# A nanobody against an EVE domain

A glutamate on a helix of the target, an EVE domain-containing protein from Bacillales, meets both the charged arginines and a phenylalanine ring of the starting nanobody. Every structure and binding outcome described here comes from computation, not measurement.

Target sequence: MNLFIINTNKQASQRYELEMIEEQKCAAYRSTKGEIGYIQKGDKVLLYSNGSGIIARGIADGEVKMKDDIGEIDAEYYMSLNEFYEYIKAIPYNKILSIIQKADPSFAKPFSVTALKFSFPVSKEIWNEVNRFV

Starting binder: EVQLVESGGGLVQPGRSLTLSCAASGFTIANRLMGWYRQAPGKQRELVAAINNLSTQYIDSVRGRFTISRDNAKNSIYLQMNSLRPEDTALYYCARVFVNVLNNTDESYWGQGTQVTVSS

Predicted structure:
Amino acid sequence: MNLFIINTNKQASQRYELEMIEEQKCAAYRSTKGEIGYIQKGDKVLLYSNGSGIIARGIADGEVKMKDDIGEIDAEYYMSLNEFYEYIKAIPYNKILSIIQKADPSFAKPFSVTALKFSFPVSKEIWNEVNRFV
Amino acid sequence: EVQLVESGGGLVQPGRSLTLSCAASGFTIANRLMGWYRQAPGKQRELVAAINNLSTQYIDSVRGRFTISRDNAKNSIYLQMNSLRPEDTALYYCARVFVNVLNNTDESYWGQGTQVTVSS
């Protein structure tokens, strides 16, 4: 069981982040859209908003879907998230970084990338900690 | 056309109770983050209580006295306000809150507000 942190791509369009929340999905666009294909059914997904932190979490249904975006056919790949919910208070950058580095001290990747993947046991440790923020 | 309509405000004596209601239309509230905010005269709008599908949160000054709840069948949220104090006097707003887009609430949906006045 893996955990993915998916960036909402808010700097490209605020509509992307709002759509992920309202449609309860994770998504990626254009040159990075294929990264959604690494997510399997039952994988844990966190949505990261630049400038805010982790804003939502859910459980991937494993079905990659496609739709057009701004005149480009299949420019968005997305996957629905079961048990989706929005955090009342976002888990800020420094807190989620600390959670990850406790589980994997060598972690040094930026959260602005499209997708971050964590394998067991790090994935379970992150998931348990983020569920304590309700 | 998202609409949020608050009701239930009024003038009450200290120590009494009120229940505020908020009916939403144009979207479903189920599994979405909703909140009650208030604005006292001369002060900035502040969060009072928030609810999502798993939990609630309250500011310290109302914890134990106020209860936020939701009724998904009526597409409504409520604020039960017990043991009211003069400092709870404010215009109370229902909101659909987007925590991370909305540092200044530009993308939130707000109601018109309902006045709560607590005085002898």

Residues are numbered sequentially along each chain, not by an antibody scheme. Each variant makes one change to the binder's loops (CDR1, CDR2 or CDR3) and is compared with the baseline, the best design up to that point.

## The asparagines of CDR2 and CDR3

Binder Asn52 hydrogen-bonds to the backbone of target Glu86 and rests against target Ile88. Is there any predicted binding penalty from Asn52Lys?

Yes, there is a penalty, and the starting design remains the baseline. The variant cannot be placed reliably on the target. A long, charged lysine is probably a poor substitute for a short amide bonded to a nearby backbone.

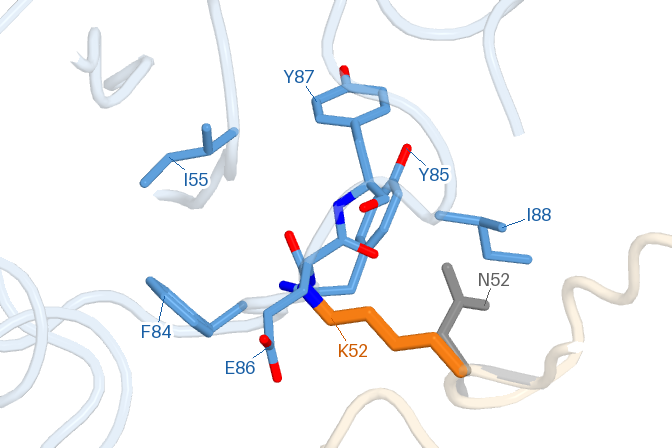
Asn52Lys laid onto the earlier pose, with the old side chain gray, the new one orange and target residues, including Glu86 and Ile88, blue. The close-ups each come from a single predicted structure, whose polar contacts are dashed; some don't hold up in repeat predictions, and the text doesn't count them.

Binder Asn100 touches target Ile55, and its backbone hydrogen-bonds to target Ser52. Does Asn100Gln weaken or strengthen the modelled grip?

It weakens it, and the change is dropped. No dependable pose emerges, so the cause is uncertain, though a longer, more flexible polar side chain may settle poorly here.

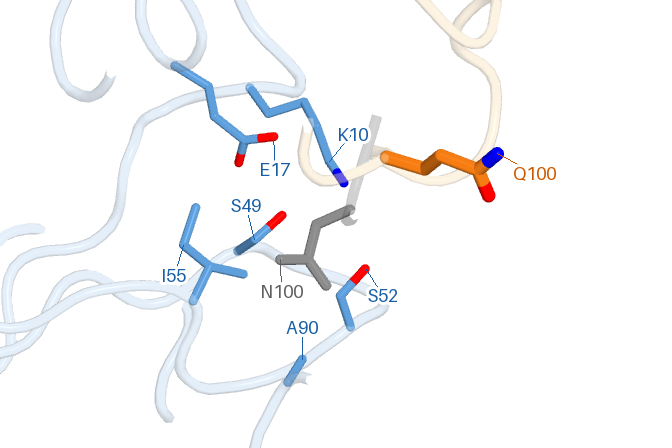
Asn100Gln laid onto the earlier pose, near target Glu17, Ser52 and Ile55.

## CDR1 against the target loop

Binder Leu33 lies against target Glu86 and Ile88, with a backbone hydrogen bond to that glutamate. Is the design predicted to be a worse binder after Leu33Ile?

No, it is predicted to bind far better, and it becomes the baseline. Isoleucine keeps the same partners, while binder Leu102 now reaches target Gln14. The local contacts do not explain the gain, but branching next to the backbone may steady this stretch of the binder.

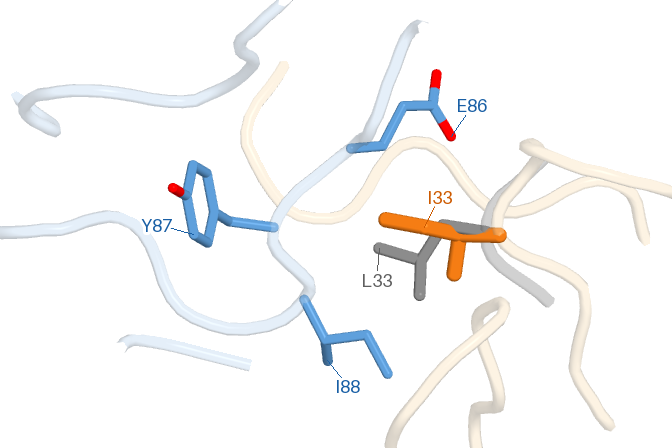
Leu33Ile beside target Glu86, Tyr87 and Ile88.

With binder Ile33 now against target Glu86 and Ile88, should we expect an improvement if we introduce Ile33Val?

No, expect a decline, so Ile33 stays. Valine still touches both residues, but the backbone hydrogen bond goes, and binder Asn100 and Leu102 leave target Ile55 and Gln14, respectively. Valine branches as isoleucine does but is a carbon shorter, which suggests that reach matters too.

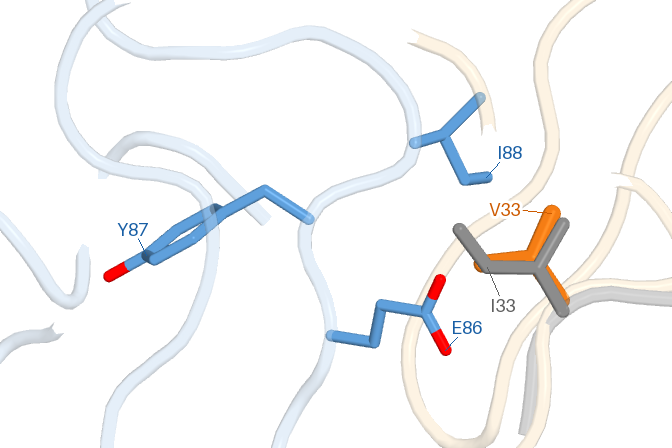
Ile33Val beside target Glu86, Tyr87 and Ile88.

Does Ile33Ala, at the same contact with target Glu86 and Ile88, carry any computed binding penalty?

Yes, a large one, and the baseline stands. The modelled complex has no trustworthy arrangement. Alanine lacks both bulk and branching, and probably leaves this space underfilled.

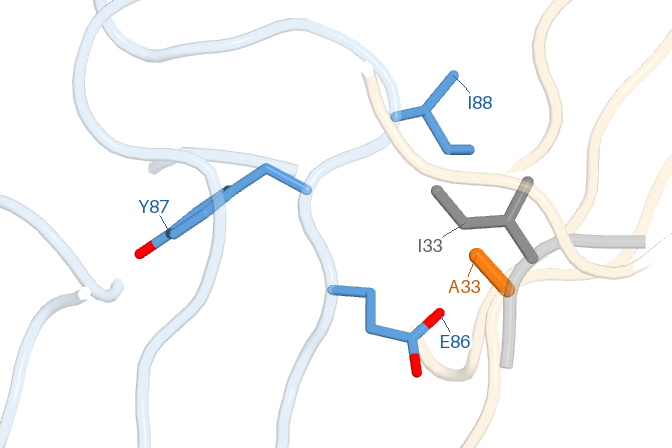
Ile33Ala beside target Glu86, Tyr87 and Ile88.

## CDR2 near the target's C terminus

In the baseline, binder Ser55 sits against target Val134. Would Ser55Phe loosen or tighten the predicted grip?

It loosens it greatly, so serine stays. The variant finds no reliable position on the target. Valine is a reasonable partner for a nonpolar group, but there may be too little room for a ring.

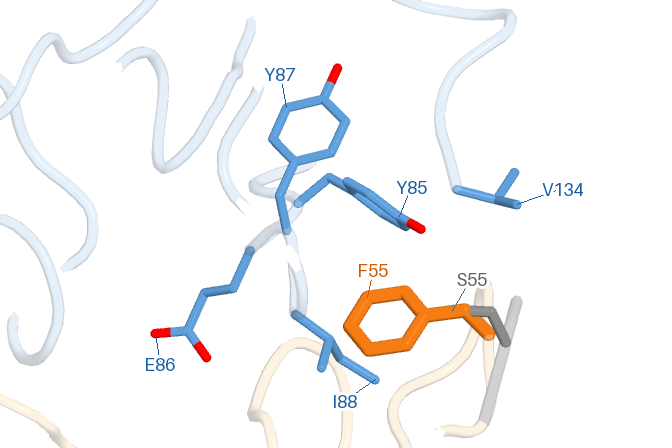
Ser55Phe laid onto the earlier pose, near target Tyr85, Ile88 and Val134.

Binder Leu54 nestles against target Tyr85 and Val134. Is predicted binding worse after Leu54Arg than in the baseline?

Yes, far worse, and the change is discarded. The pose is too uncertain to read contacts from. A likely reason is that arginine brings a charge to a spot where an aromatic ring and a valine favor a nonpolar partner.

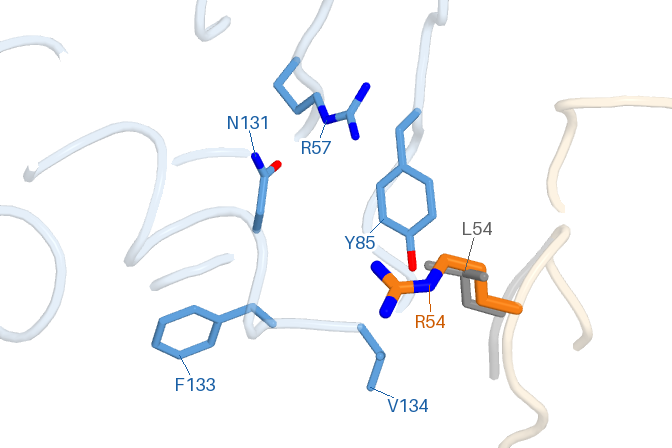
Leu54Arg near target Arg57, Tyr85 and Val134.

If Leu54Glu brought the opposite charge to that contact with target Tyr85 and Val134, should we expect the binder to improve?

No, expect a steep decline, so leucine stays. Glutamate makes no lasting contact, binder Asn52 loses a hydrogen bond to target Tyr85, and binder Leu102 leaves target Gln14. Both charges fare badly, which points to a need for nonpolar packing.

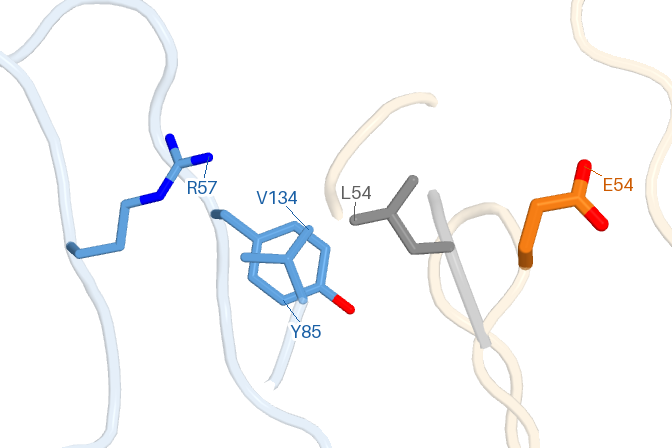
Leu54Glu near target Arg57, Tyr85 and Val134.

## CDR3 along the acidic helix

Binder Val101 leans on target Glu17. Is any binding penalty predicted for Val101Arg?

None, and no bonus either, so valine is retained. Arginine forms a salt bridge with target Glu17, hydrogen-bonds to Gln14 and touches Leu18. Binder Val99 gains contact with target Ile55 and Tyr87, while binder Asn100 and Leu102 leave target Ile55 and Gln14. Gains and losses may cancel, and exposed salt bridges often add little because both partners must shed water.

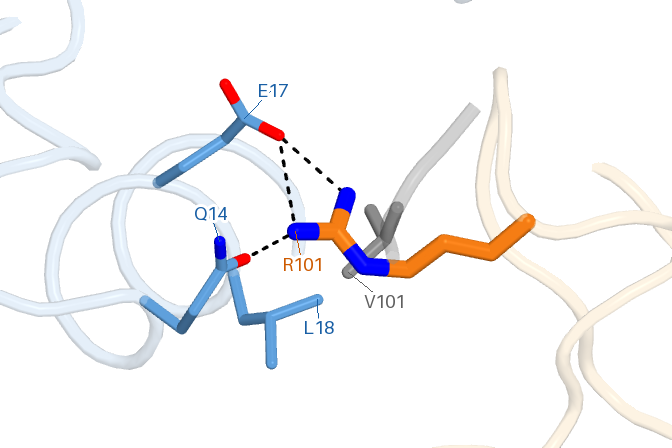
Val101Arg near target Gln14, Glu17 and Leu18, with the old binder laid onto the new pose.

Binder Leu102 rests on target Gln14. Does Leu102Ser weaken or strengthen the computed hold on the target?

It weakens it sharply, and leucine is kept. Serine only grazes target Gln14. Yet Val101Arg loses the leucine's contact at no net cost, so that loss may not be the whole explanation. Leucine could also support the shape of CDR3.

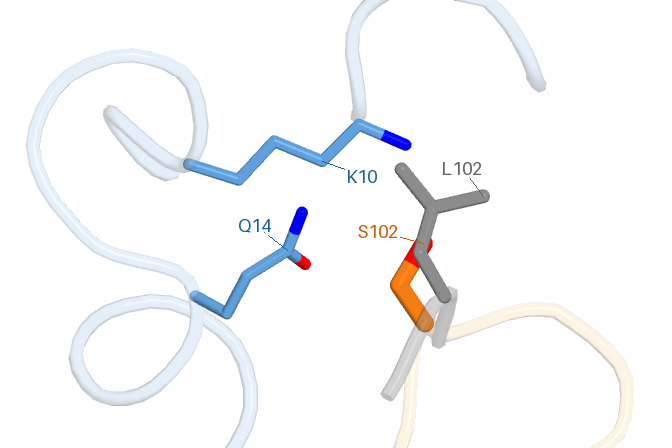
Leu102Ser near target Lys10 and Gln14.

Binder Arg96 forms salt bridges with target Glu22 on the helix and Glu86 in the loop. Is the design a worse binder, as modelled, after Arg96Leu?

Yes, it is predicted to bind far worse, and arginine stays. No convincing pose remains. Leucine is shorter and uncharged, so it presumably leaves these glutamates short of positive charge where the binder covers them.

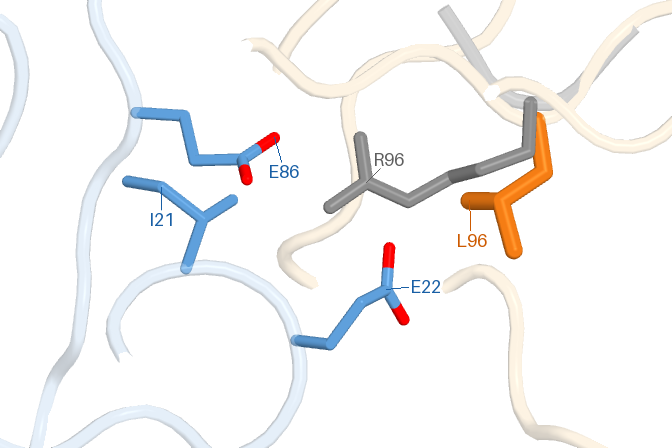
Arg96Leu laid onto the earlier pose, near target Ile21, Glu22 and Glu86.

## Nonpolar patches beneath CDR2 and CDR3

Binder Ser55 still touches target Val134. If we introduced Ser55Ile, should we expect better binding?

No, expect a decline, leaving the baseline as it is. Isoleucine reaches target Ile88 as well as Val134, but binder Asn52 stops packing against target Tyr85, and binder Leu102 leaves target Gln14. Together with the phenylalanine variant, this suggests that added bulk disturbs the surrounding fit.

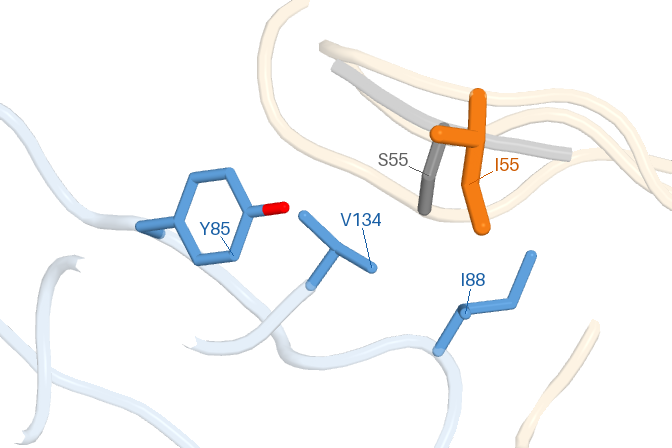
Ser55Ile near target Tyr85, Ile88 and Val134.

Binder Phe98 covers Leu18, Ile21 and Glu22 on the target helix. Any modelled binding penalty from Phe98Met?

Yes, a heavy one, so phenylalanine remains. Methionine touches the same residues, although binder Leu102 loses target Gln14. These contacts hardly explain so large a drop. A flat, rigid ring probably fits the helix more snugly than a flexible chain.

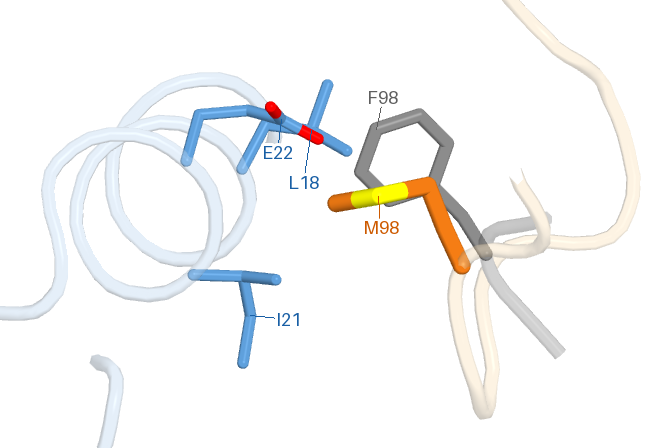
Phe98Met against target Leu18, Ile21 and Glu22.

In the current baseline, binder Asn100 touches target Ile55 and Ala90 and hydrogen-bonds to the backbone of target Tyr87. Does Asn100Phe weaken or strengthen the predicted grip?

Neither: it is essentially unchanged, and the change is not adopted. The ring lies against target Ile55, Tyr87, Lys89 and Ala90, and binder Tyr109 gains a hydrogen bond to target Glu22. There is evidently room for bulk, but the broader packing may only repay the lost bond to the target backbone.

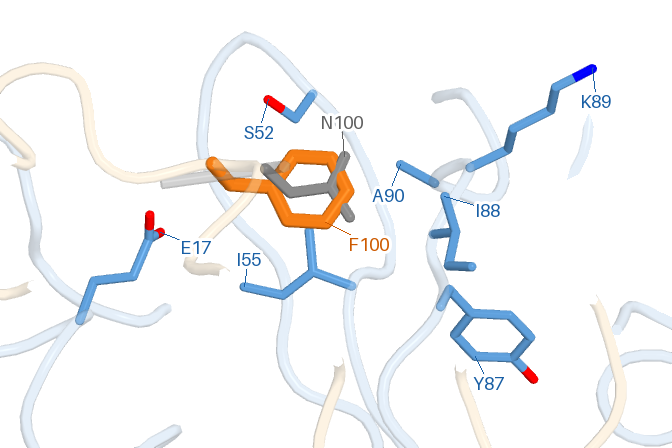
Asn100Phe among target Ile55, Tyr87, Lys89 and Ala90.

Asn100Thr replaces the same asparagine, beside target Ile55, Tyr87 and Ala90. Is this variant expected to bind worse than the baseline?

No, it is expected to bind far better, and it becomes the baseline, carrying Leu33Ile/Asn100Thr. Threonine stays against target Ile55 and hydrogen-bonds to target Glu17 instead of Tyr87. The gain comes despite lost packing here on target Ala90, by binder Asn52 on target Tyr85 and by binder Leu102 on target Gln14. Threonine's compact pairing of methyl and hydroxyl plausibly suits a spot between a nonpolar residue and an acidic one.

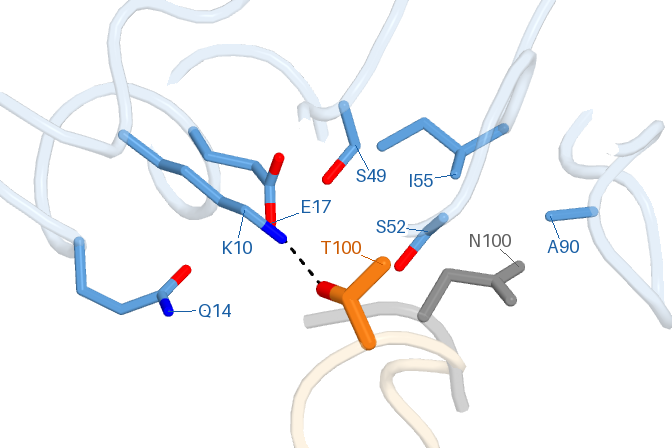
Asn100Thr near target Glu17, Ile55 and Ala90.

Binder Phe98 still covers target Leu18, Ile21 and Glu22. Should we expect Phe98Leu to improve this baseline?

No, expect a large decline, and the ring is kept. Leucine only brushes those residues. Binder Glu107 gains contact with target Leu18, but binder Arg32 loses its salt bridge to target Glu22. As with methionine, being nonpolar seems insufficient without the ring's breadth.

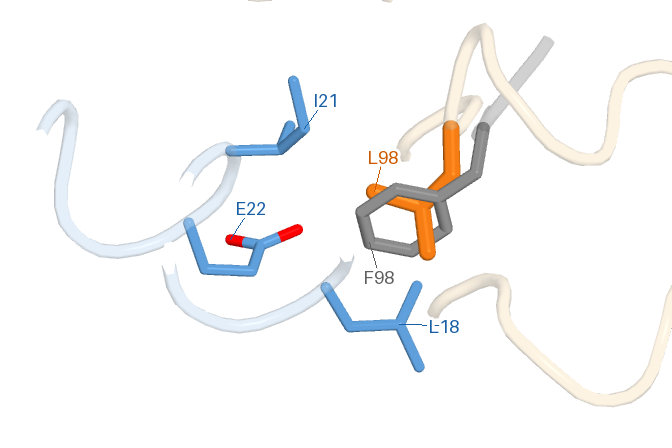
Phe98Leu near target Leu18, Ile21 and Glu22.

Binder Leu54 now rests on target Tyr85 alone. Is there any predicted binding penalty from Leu54Glu in this setting?

Yes, again a large one, and the baseline holds. Glutamate finds no stable partner. Binder Ile33 regains its backbone hydrogen bond to target Glu86, and binder Asn52 and Glu107 pick up target Tyr85 and Leu18, while binder Ala50 and Tyr109 lose target Ile88 and Glu22. This reshuffling apparently cannot replace leucine's fit against the tyrosine.

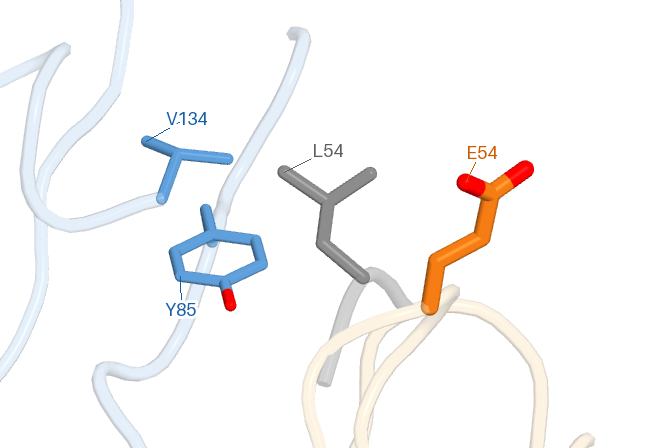
Leu54Glu near target Tyr85 and Val134.

## The base of CDR3

Binder Ser108 has no persistent contact with the target. Does Ser108Pro weaken or strengthen the modelled grip?

It weakens it greatly, so serine stays. Proline makes no lasting contact either, so the interface offers no explanation. Its ring restricts the backbone and removes an amide hydrogen, which may distort CDR3.

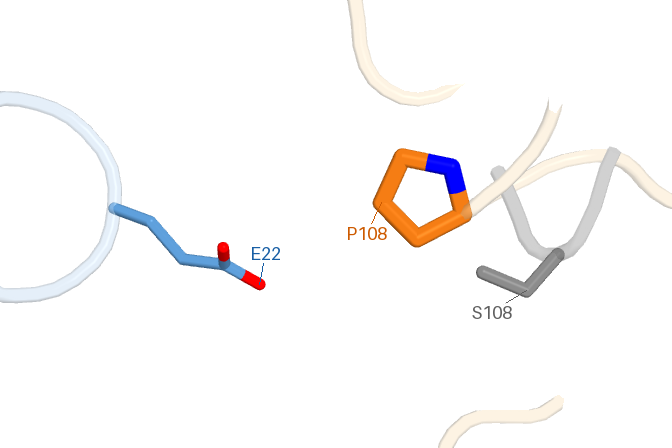
Ser108Pro with target Glu22.

## The whole interface

The best design overall carries Leu33Ile/Asn100Thr. It is predicted to bind far better than the starting design, and its interface is modelled with confidence.

Final binder: EVQLVESGGGLVQPGRSLTLSCAASGFTIANRIMGWYRQAPGKQRELVAAINNLSTQYIDSVRGRFTISRDNAKNSIYLQMNSLRPEDTALYYCARVFVTVLNNTDESYWGQGTQVTVSS

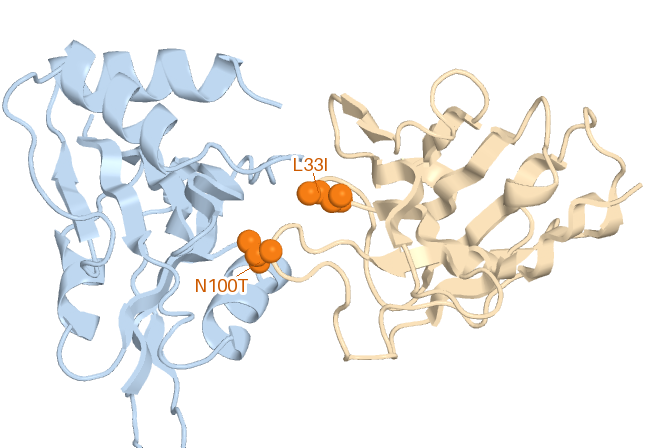
The final complex, with the target pale blue, the binder pale orange and the side chains changed by Leu33Ile/Asn100Thr as orange spheres.

On the target helix, the predictions favor positive charge beside an aromatic ring. Binder Arg96 links target Glu22 and Glu86, binder Arg32 also pairs with Glu22, and binder Phe98 covers target Leu18, Ile21 and Glu22. Binder position 100 does best with threonine, which serves both target Glu17 and Ile55.

Along the target loop, they favor isoleucine at binder position 33 against target Glu86, a short amide at 52 for that residue's backbone, and a nonpolar leucine at 54 against target Tyr85. A small serine at binder position 55 suits the space by target Val134.

In the binder, they disfavor charge at 54, lysine at 52, bulk at 55, smaller side chains at 33, glutamine at 100, and loss of the arginine at 96 or the ring at 98. Extra contacts from arginine at 101 or phenylalanine at 100 bring no predicted benefit. Serine at 102 and proline at 108 are also disfavored, possibly because CDR3 needs to keep its shape.